Interviewer: How does an antibody grip a surface of strands and loops where nonpolar side chains lie among glutamines and threonines that need hydrogen-bond partners? That is the problem at this site on an adhesin from Methanobrevibacter sp.

The target sequence is: MLYIDNDNNITLTRSDNATLELTVKDDGMTYDFSNDLVQFTVKRNTVTETVIFQKTFTAGVILIEPSDTSTLNYTDLVYDVQLIKQGGGVYTVIPPRKFTIAEEVNFNVTG

The starting antibody Fv is: VH: DVQLQESGPSLVKPSQTLSLTCSVTGDSITSGYWSWIRKFPGNRLEYMGYVGYDGSTYYNPSLKSRISITRDTSKNQYYLDLNSVTTEDTATYYCANGMFVYWGQGTLVTVSA VL: DIVLTQSPATLSVTPGNSVSLSCRASQSIDGNLHWYQQKSHESPRLLIKFANKLQSGIPSRFSGSGSGTDFTLSINSVETEDFGMYFCQQLILQRTTFGGGTKLEIK

Here is the predicted structure of the unmutated complex.
């Protein structure tokens, strides 16, 4: 199950596949970021330097795979989306928002 | 257009600190990310790390205890310090922007007794 | 870390012939693969971004294909200026890695 609220907070069931699609608006118009580095970054919180996982958008989407979330010790995470232009300019597309892992039906299965 | 140029010594003795400067023109280092990369004899490339527009740094874990990347925004320069070098640190060192579109010319650093 | 394995290590070709260079990722990177050329005594030069997008100023004889884990750089009708090293890269700002390279040399 993938759920995204109106404030871009994400809830994803542990070990689920998910496809996230990004639309970027610039002055009310869809911005083409196909030549830019656009990164989805998940951390425990906003102050740690440790990245839990990171994805780069290609063709407007990222794929979150079961291995990205299956073994995580924390369920209340944060993410952001940053765009870096070829010339080097940096733009925050989504400021830090919640990334919550919901437990699966077979929670606490060992092995 | 953005240009990067490495400078520093071409010969360093073992156990010393290798110190390099990247001078950037055509853009401010307070925008984007600024990286160091090295190429060993035998043509293997290794990403060493970066300093970001906000002063944040990343260091390749293989180098984390020995590497420091700093900057001077007033000079529009950023720096590589690699401590306790050995002959295995002999390489051509490159600076590059965070998208790896603009690279310096590279500078060969030989670590030899 | 994502390991990129390039093959062959060396590829000998007569100018005018076409070649393909392989890059394999240790896990899926979707289309996040970029190709660089490095000639002797030069800096790396970006050729292809995002698996198949030709960088501005690069000759159209270069093309890229693949997604997921298997990627190919193709050079149609190799020219003498094309000899040198070719590297693949996956670009995640804090975790970028390079392949071991393929040397393209004259046969």

Designer: It has to cover the nonpolar patches while satisfying the polar groups it buries. All structures and binding effects here are computed predictions, not measurements. Numbering is sequential along each chain, and each trial starts from the parent, the best design so far.

Interviewer: Summarise the binding consequence of swapping light asparagine 32 to threonine, in CDR-L1.

Designer: Reduced binding is predicted. Asparagine lies against target Thr56 and hydrogen bonds to it. Threonine keeps the touch but not the bond, perhaps for lack of reach. Light Leu91 also loses its backbone bond to that residue, and nearby packing shifts.

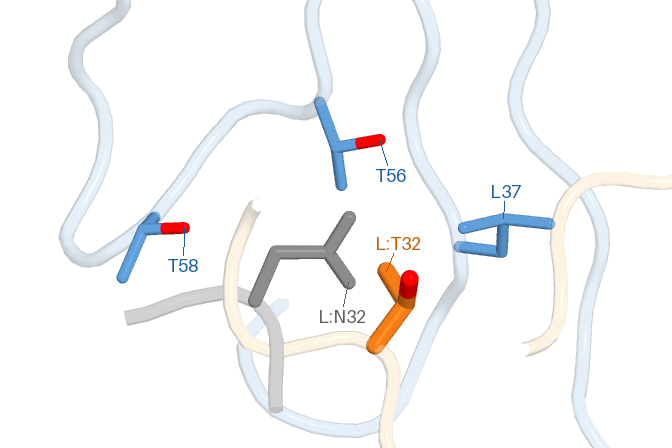
Light asparagine 32 to threonine, with the old side chain gray, the new one orange, and target Leu37, Thr56 and Thr58 blue. Only one of the repeated predictions is pictured each time, with dashes for its possible hydrogen bonds; the text goes by what most predictions agree on, which may be fewer bonds.

Interviewer: Is light isoleucine 92 to valine, in CDR-L3, better, worse or the same as the parent?

Designer: Better in the prediction, so the swap is kept. Both branched side chains rest against target Gln54. Valine is a carbon smaller, but the contacts don't explain the gain.

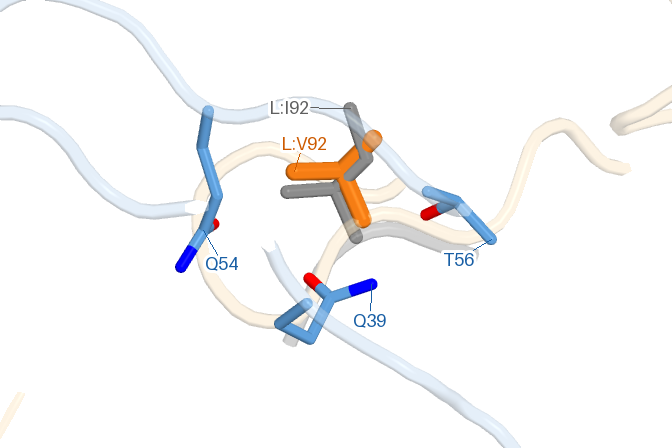
Light isoleucine 92 to valine, beside target Gln39, Gln54 and Thr56.

Interviewer: Heavy asparagine 97 to alanine, in CDR-H3, would impair recognition. True?

Designer: True, predicted recognition suffers badly. Asparagine hydrogen bonds to the backbone of target Gln86, whereas alanine makes no lasting contact. Its methyl cannot replace the amide, which probably costs an anchor on that loop.

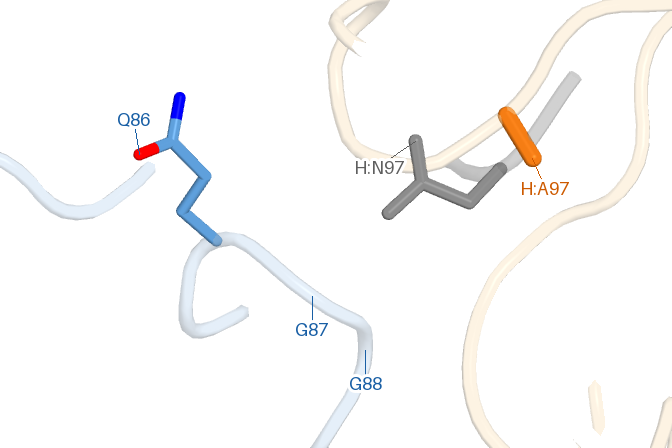
Heavy asparagine 97 to alanine, with target Gln86, Gly87 and Gly88.

Interviewer: Does light glutamine 94 to threonine, in CDR-L3, give better affinity than the parent has?

Designer: Yes, better computed affinity, and this becomes the parent. Glutamine leans on target Val51 and makes a backbone hydrogen bond to target Gln54. Threonine keeps that bond, adds another to Gln54 and nestles against it. A hydroxyl close to the backbone seems well placed for this strand.

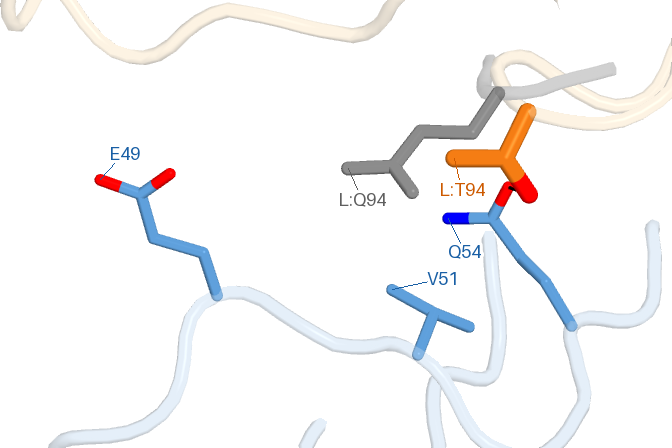
Light glutamine 94 to threonine, with target Glu49, Val51 and Gln54.

Interviewer: With light aspartate 30 to glutamate, in CDR-L1, does the antibody bind less well?

Designer: No, about as well in the model, and the parent stays. Both acids touch target Leu63. Glutamate brings its charge near the like charge of target Glu65, and light Gly31 loses a backbone bond to target Thr58, at no evident cost.

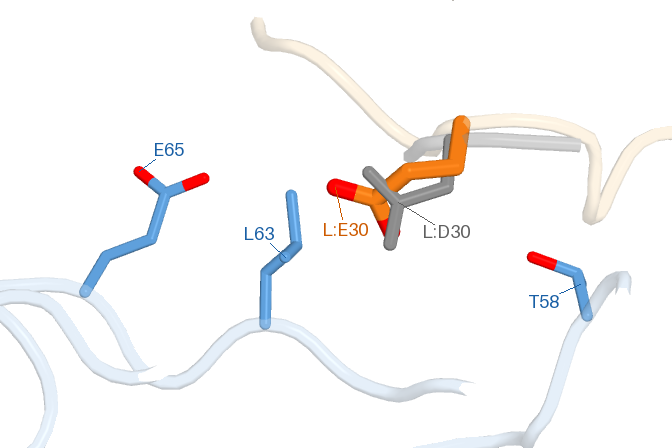
Light aspartate 30 to glutamate, near target Thr58, Leu63 and Glu65.

Interviewer: What happens to binding with heavy valine 101 to glutamate, in CDR-H3?

Designer: It is expected to deteriorate sharply. Valine sits against target Gln86, while glutamate finds no stable partner. Heavy Met99 also leaves Gln86, and light-chain contacts with target Leu63 and Gln54 are lost, suggesting that a charge here unsettles the wider fit.

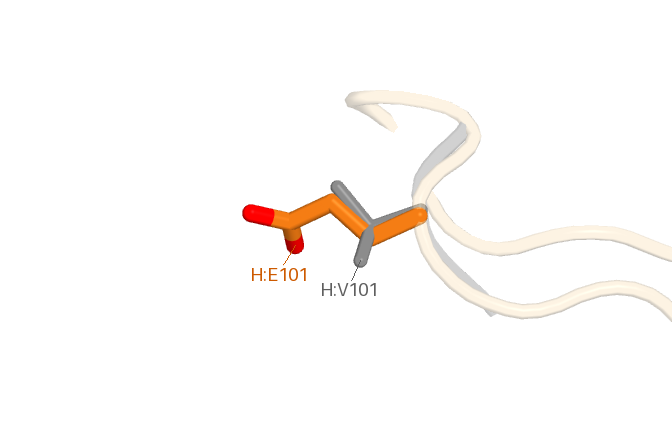
Heavy valine 101 to glutamate, with the old binder laid onto the new pose and no target residue near enough to draw.

Interviewer: Sum up the effect of light aspartate 30 to isoleucine.

Designer: Enhanced binding is predicted, and the swap carries forward. Aspartate meets only target Leu63, but isoleucine spreads across target Thr58, Val61, Ile62 and Leu63. This largely nonpolar patch appears to suit a branched hydrocarbon better than either acid.

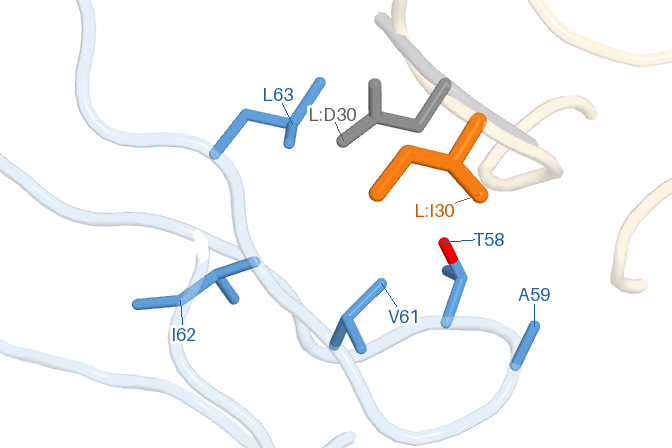
Light aspartate 30 to isoleucine, with target Thr58, Val61, Ile62 and Leu63.

Interviewer: Is heavy glycine 98 to alanine, in CDR-H3, better, worse or the same?

Designer: About the same by prediction, so glycine stays. Glycine grazes target Leu37, and alanine also brushes target Ile84, probably too lightly to matter. Light Thr94 stops resting on target Gln54.

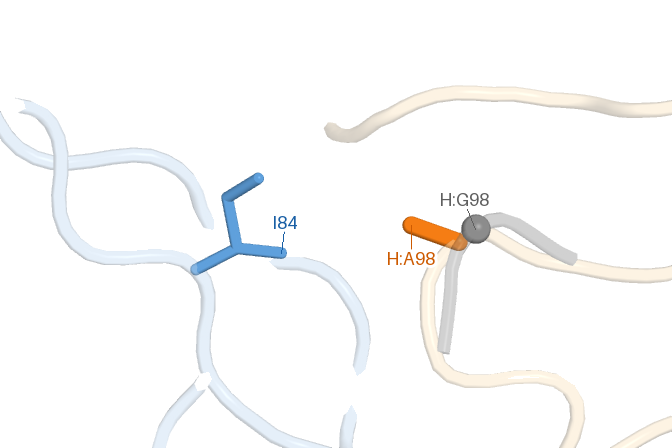
Heavy glycine 98 to alanine, near target Ile84.

Interviewer: Heavy threonine 57 to proline, in CDR-H2, would impair recognition. True?

Designer: Not true; modelled recognition stays steady, and the parent is unchanged. Either residue only skims target Glu49, though light Thr94 loses contact with target Val51. This peripheral position seems to tolerate proline's rigid ring.

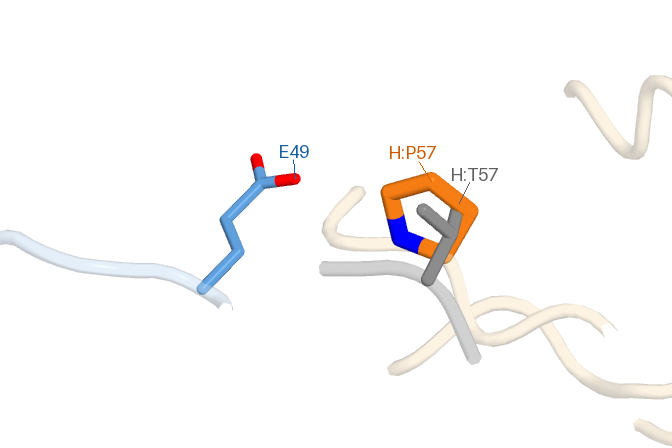
Heavy threonine 57 to proline, near target Glu49.

Interviewer: Does light phenylalanine 50 to glutamine, in CDR-L2, improve affinity?

Designer: No, predicted affinity is far poorer. The ring presses against target Asn35 and Asp36, whereas glutamine merely brushes target Ser34, Asp36 and Thr58. Even a polar loop can apparently prefer a broad, rigid face to a flexible amide.

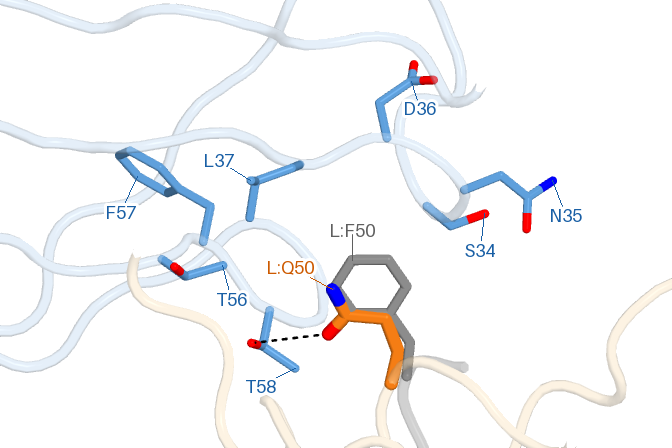
Light phenylalanine 50 to glutamine, with target Ser34, Asn35, Asp36 and Thr58.

Interviewer: Does the variant with heavy tyrosine 53 to methionine, in CDR-H2, bind less well?

Designer: Yes, much less well in the model. In the parent, tyrosine covers target Val90 and hydrogen bonds to target Gln82. Methionine keeps only the Val90 contact, and light Leu93 slips off target Ile84. Nonpolar bulk alone seems insufficient here.

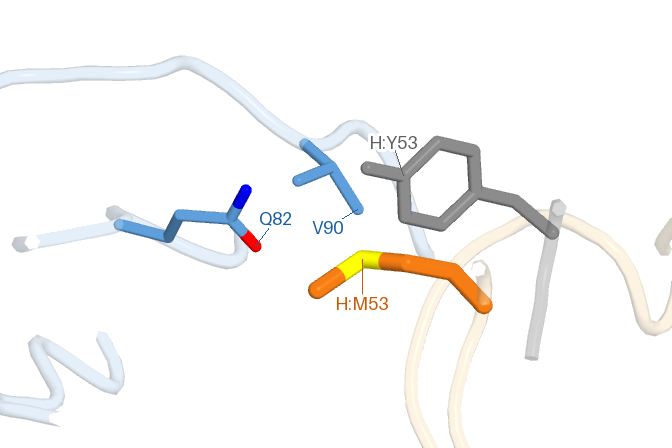
Heavy tyrosine 53 to methionine, beside target Gln82 and Val90.

Interviewer: What happens with light leucine 91 to glutamine, in CDR-L3?

Designer: Predicted binding deteriorates greatly. Leucine lies against target Leu37 and makes a backbone hydrogen bond to target Thr56. The variant cannot be placed reliably, so its contacts are unknown, but burying an amide against leucine would plausibly be costly.

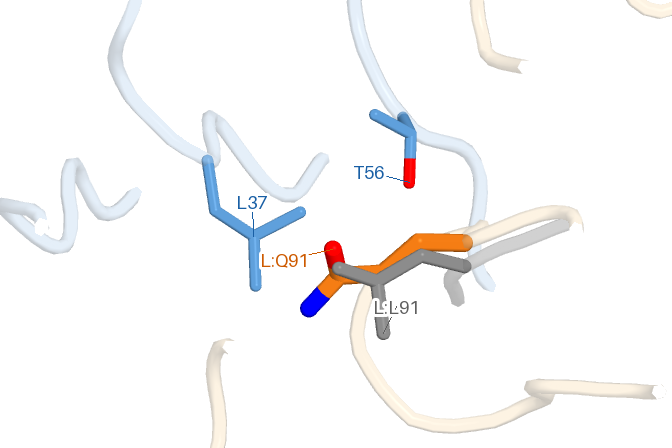
Light leucine 91 to glutamine, laid onto the parent's pose, with target Leu37 and Thr56.

Interviewer: Summarise the consequence of heavy serine 31 to tyrosine, in CDR-H1.

Designer: Greatly reduced binding is predicted. Serine hydrogen bonds to the backbone of target Gly88. Tyrosine may carry its hydroxyl too far out to do likewise, though the variant's arrangement is too uncertain to tell.

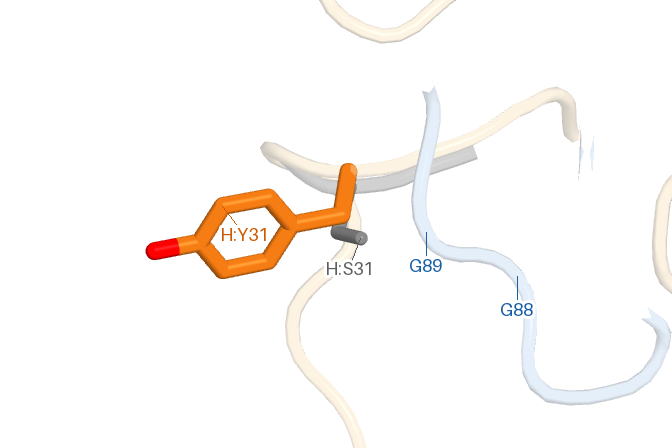
Heavy serine 31 to tyrosine, laid onto the parent's pose, with target Gly88 and Gly89.

Interviewer: Is heavy tyrosine 102 to arginine, in CDR-H3, better, worse or the same?

Designer: Much the same, as computed, so tyrosine remains. It hardly reaches target Gln86, and arginine makes no persistent contact, so there is probably little to lose.

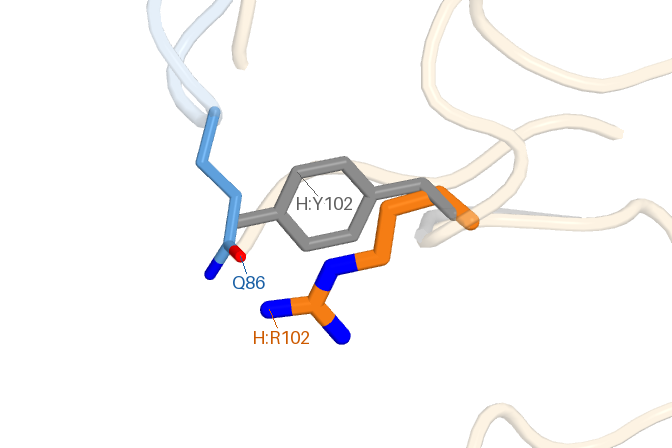
Heavy tyrosine 102 to arginine, near target Gln86.

Interviewer: Light asparagine 32 to arginine would impair recognition. True?

Designer: True, and severely, by prediction. In this parent asparagine simply rests on target Thr56, and the arginine variant has no trustworthy pose. Since threonine also does worse, the position may need asparagine's particular size and shape.

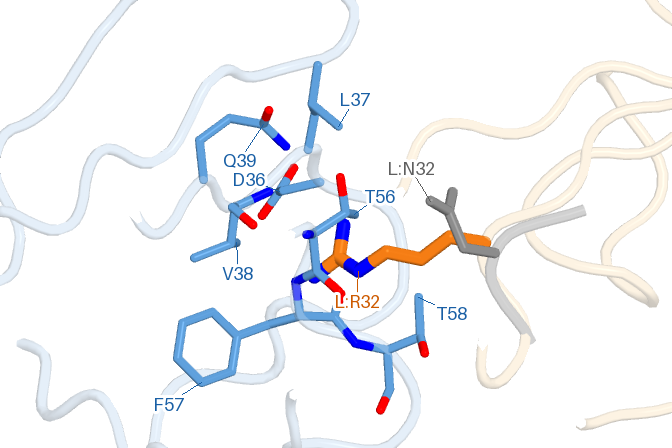
Light asparagine 32 to arginine, laid onto the parent's pose, with target Leu37, Gln39, Thr56 and Thr58.

Interviewer: Does light glycine 31 to histidine, in CDR-L1, give better affinity?

Designer: No, far poorer expected affinity. Glycine just grazes target Thr58. A ring might crowd that strand or distort the antibody loop, but without a dependable model of the complex this remains a guess.

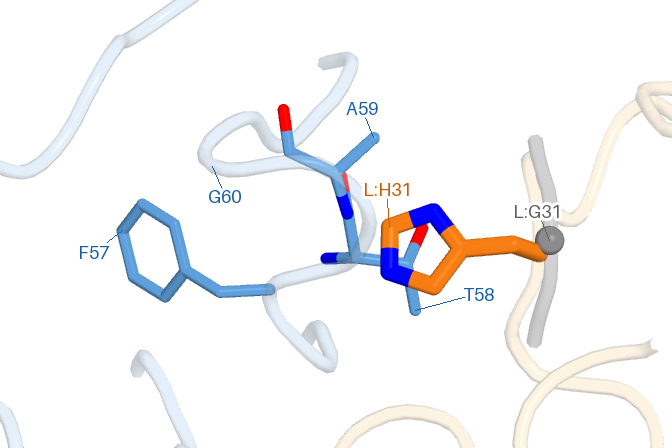
Light glycine 31 to histidine, laid onto the parent's pose, with target Phe57, Thr58, Ala59 and Gly60.

Interviewer: With heavy valine 101 to tyrosine, does the antibody bind less well?

Designer: No, about as well in the prediction, and valine stays. Both sit against target Gln86. Given glutamate's result, keeping that contact with an uncharged side chain seems to matter more than size.

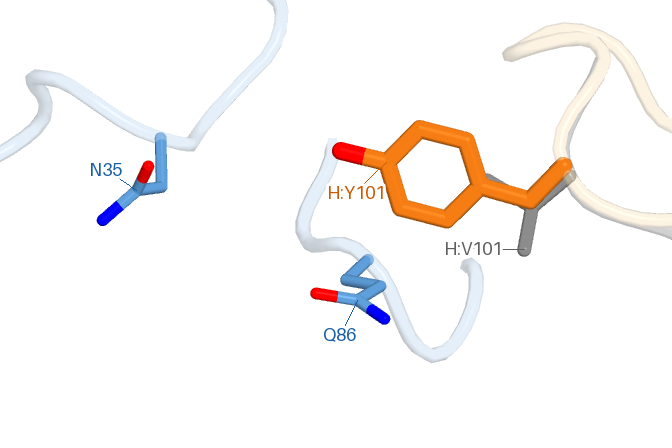
Heavy valine 101 to tyrosine, with target Asn35 and Gln86.

Interviewer: Which design is best overall?

Designer: The one combining light isoleucine 92 to valine, light glutamine 94 to threonine and light aspartate 30 to isoleucine. It is predicted to bind far better than the start, with a confidently modelled interface.

Its sequence is: VH: DVQLQESGPSLVKPSQTLSLTCSVTGDSITSGYWSWIRKFPGNRLEYMGYVGYDGSTYYNPSLKSRISITRDTSKNQYYLDLNSVTTEDTATYYCANGMFVYWGQGTLVTVSA VL: DIVLTQSPATLSVTPGNSVSLSCRASQSIIGNLHWYQQKSHESPRLLIKFANKLQSGIPSRFSGSGSGTDFTLSINSVETEDFGMYFCQQLVLTRTTFGGGTKLEIK

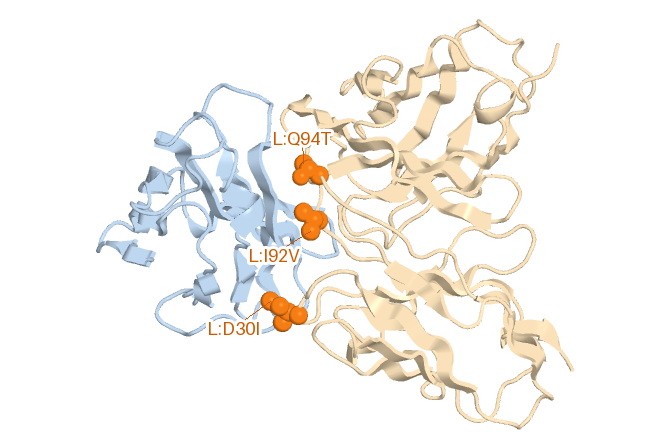
The whole final complex, with the target pale blue, the binder pale orange and the side chains that differ from the start as orange spheres.

Interviewer: What does this target want from a binder?

Designer: On the light chain, the predictions favor nonpolar side chains on nonpolar patches: Ile30 by target Val61 to Leu63, and Leu91 on target Leu37. They also favor compact light Val92 and hydrogen-bonding light Thr94 at target Gln54, light Asn32 at target Thr56, and the ring of light Phe50 against target Asn35 and Asp36.

On the heavy chain, they favor small, polar Ser31 at target Gly88, the ring and hydroxyl of Tyr53 at target Val90 and Gln82, and valine or tyrosine at 101 against target Gln86. Heavy Asn97 is worth keeping, although its bond is not seen in the final model.

They argue against large side chains at heavy 31, light 31 and light 32, glutamine at light 50 or 91, and glutamate at heavy 101.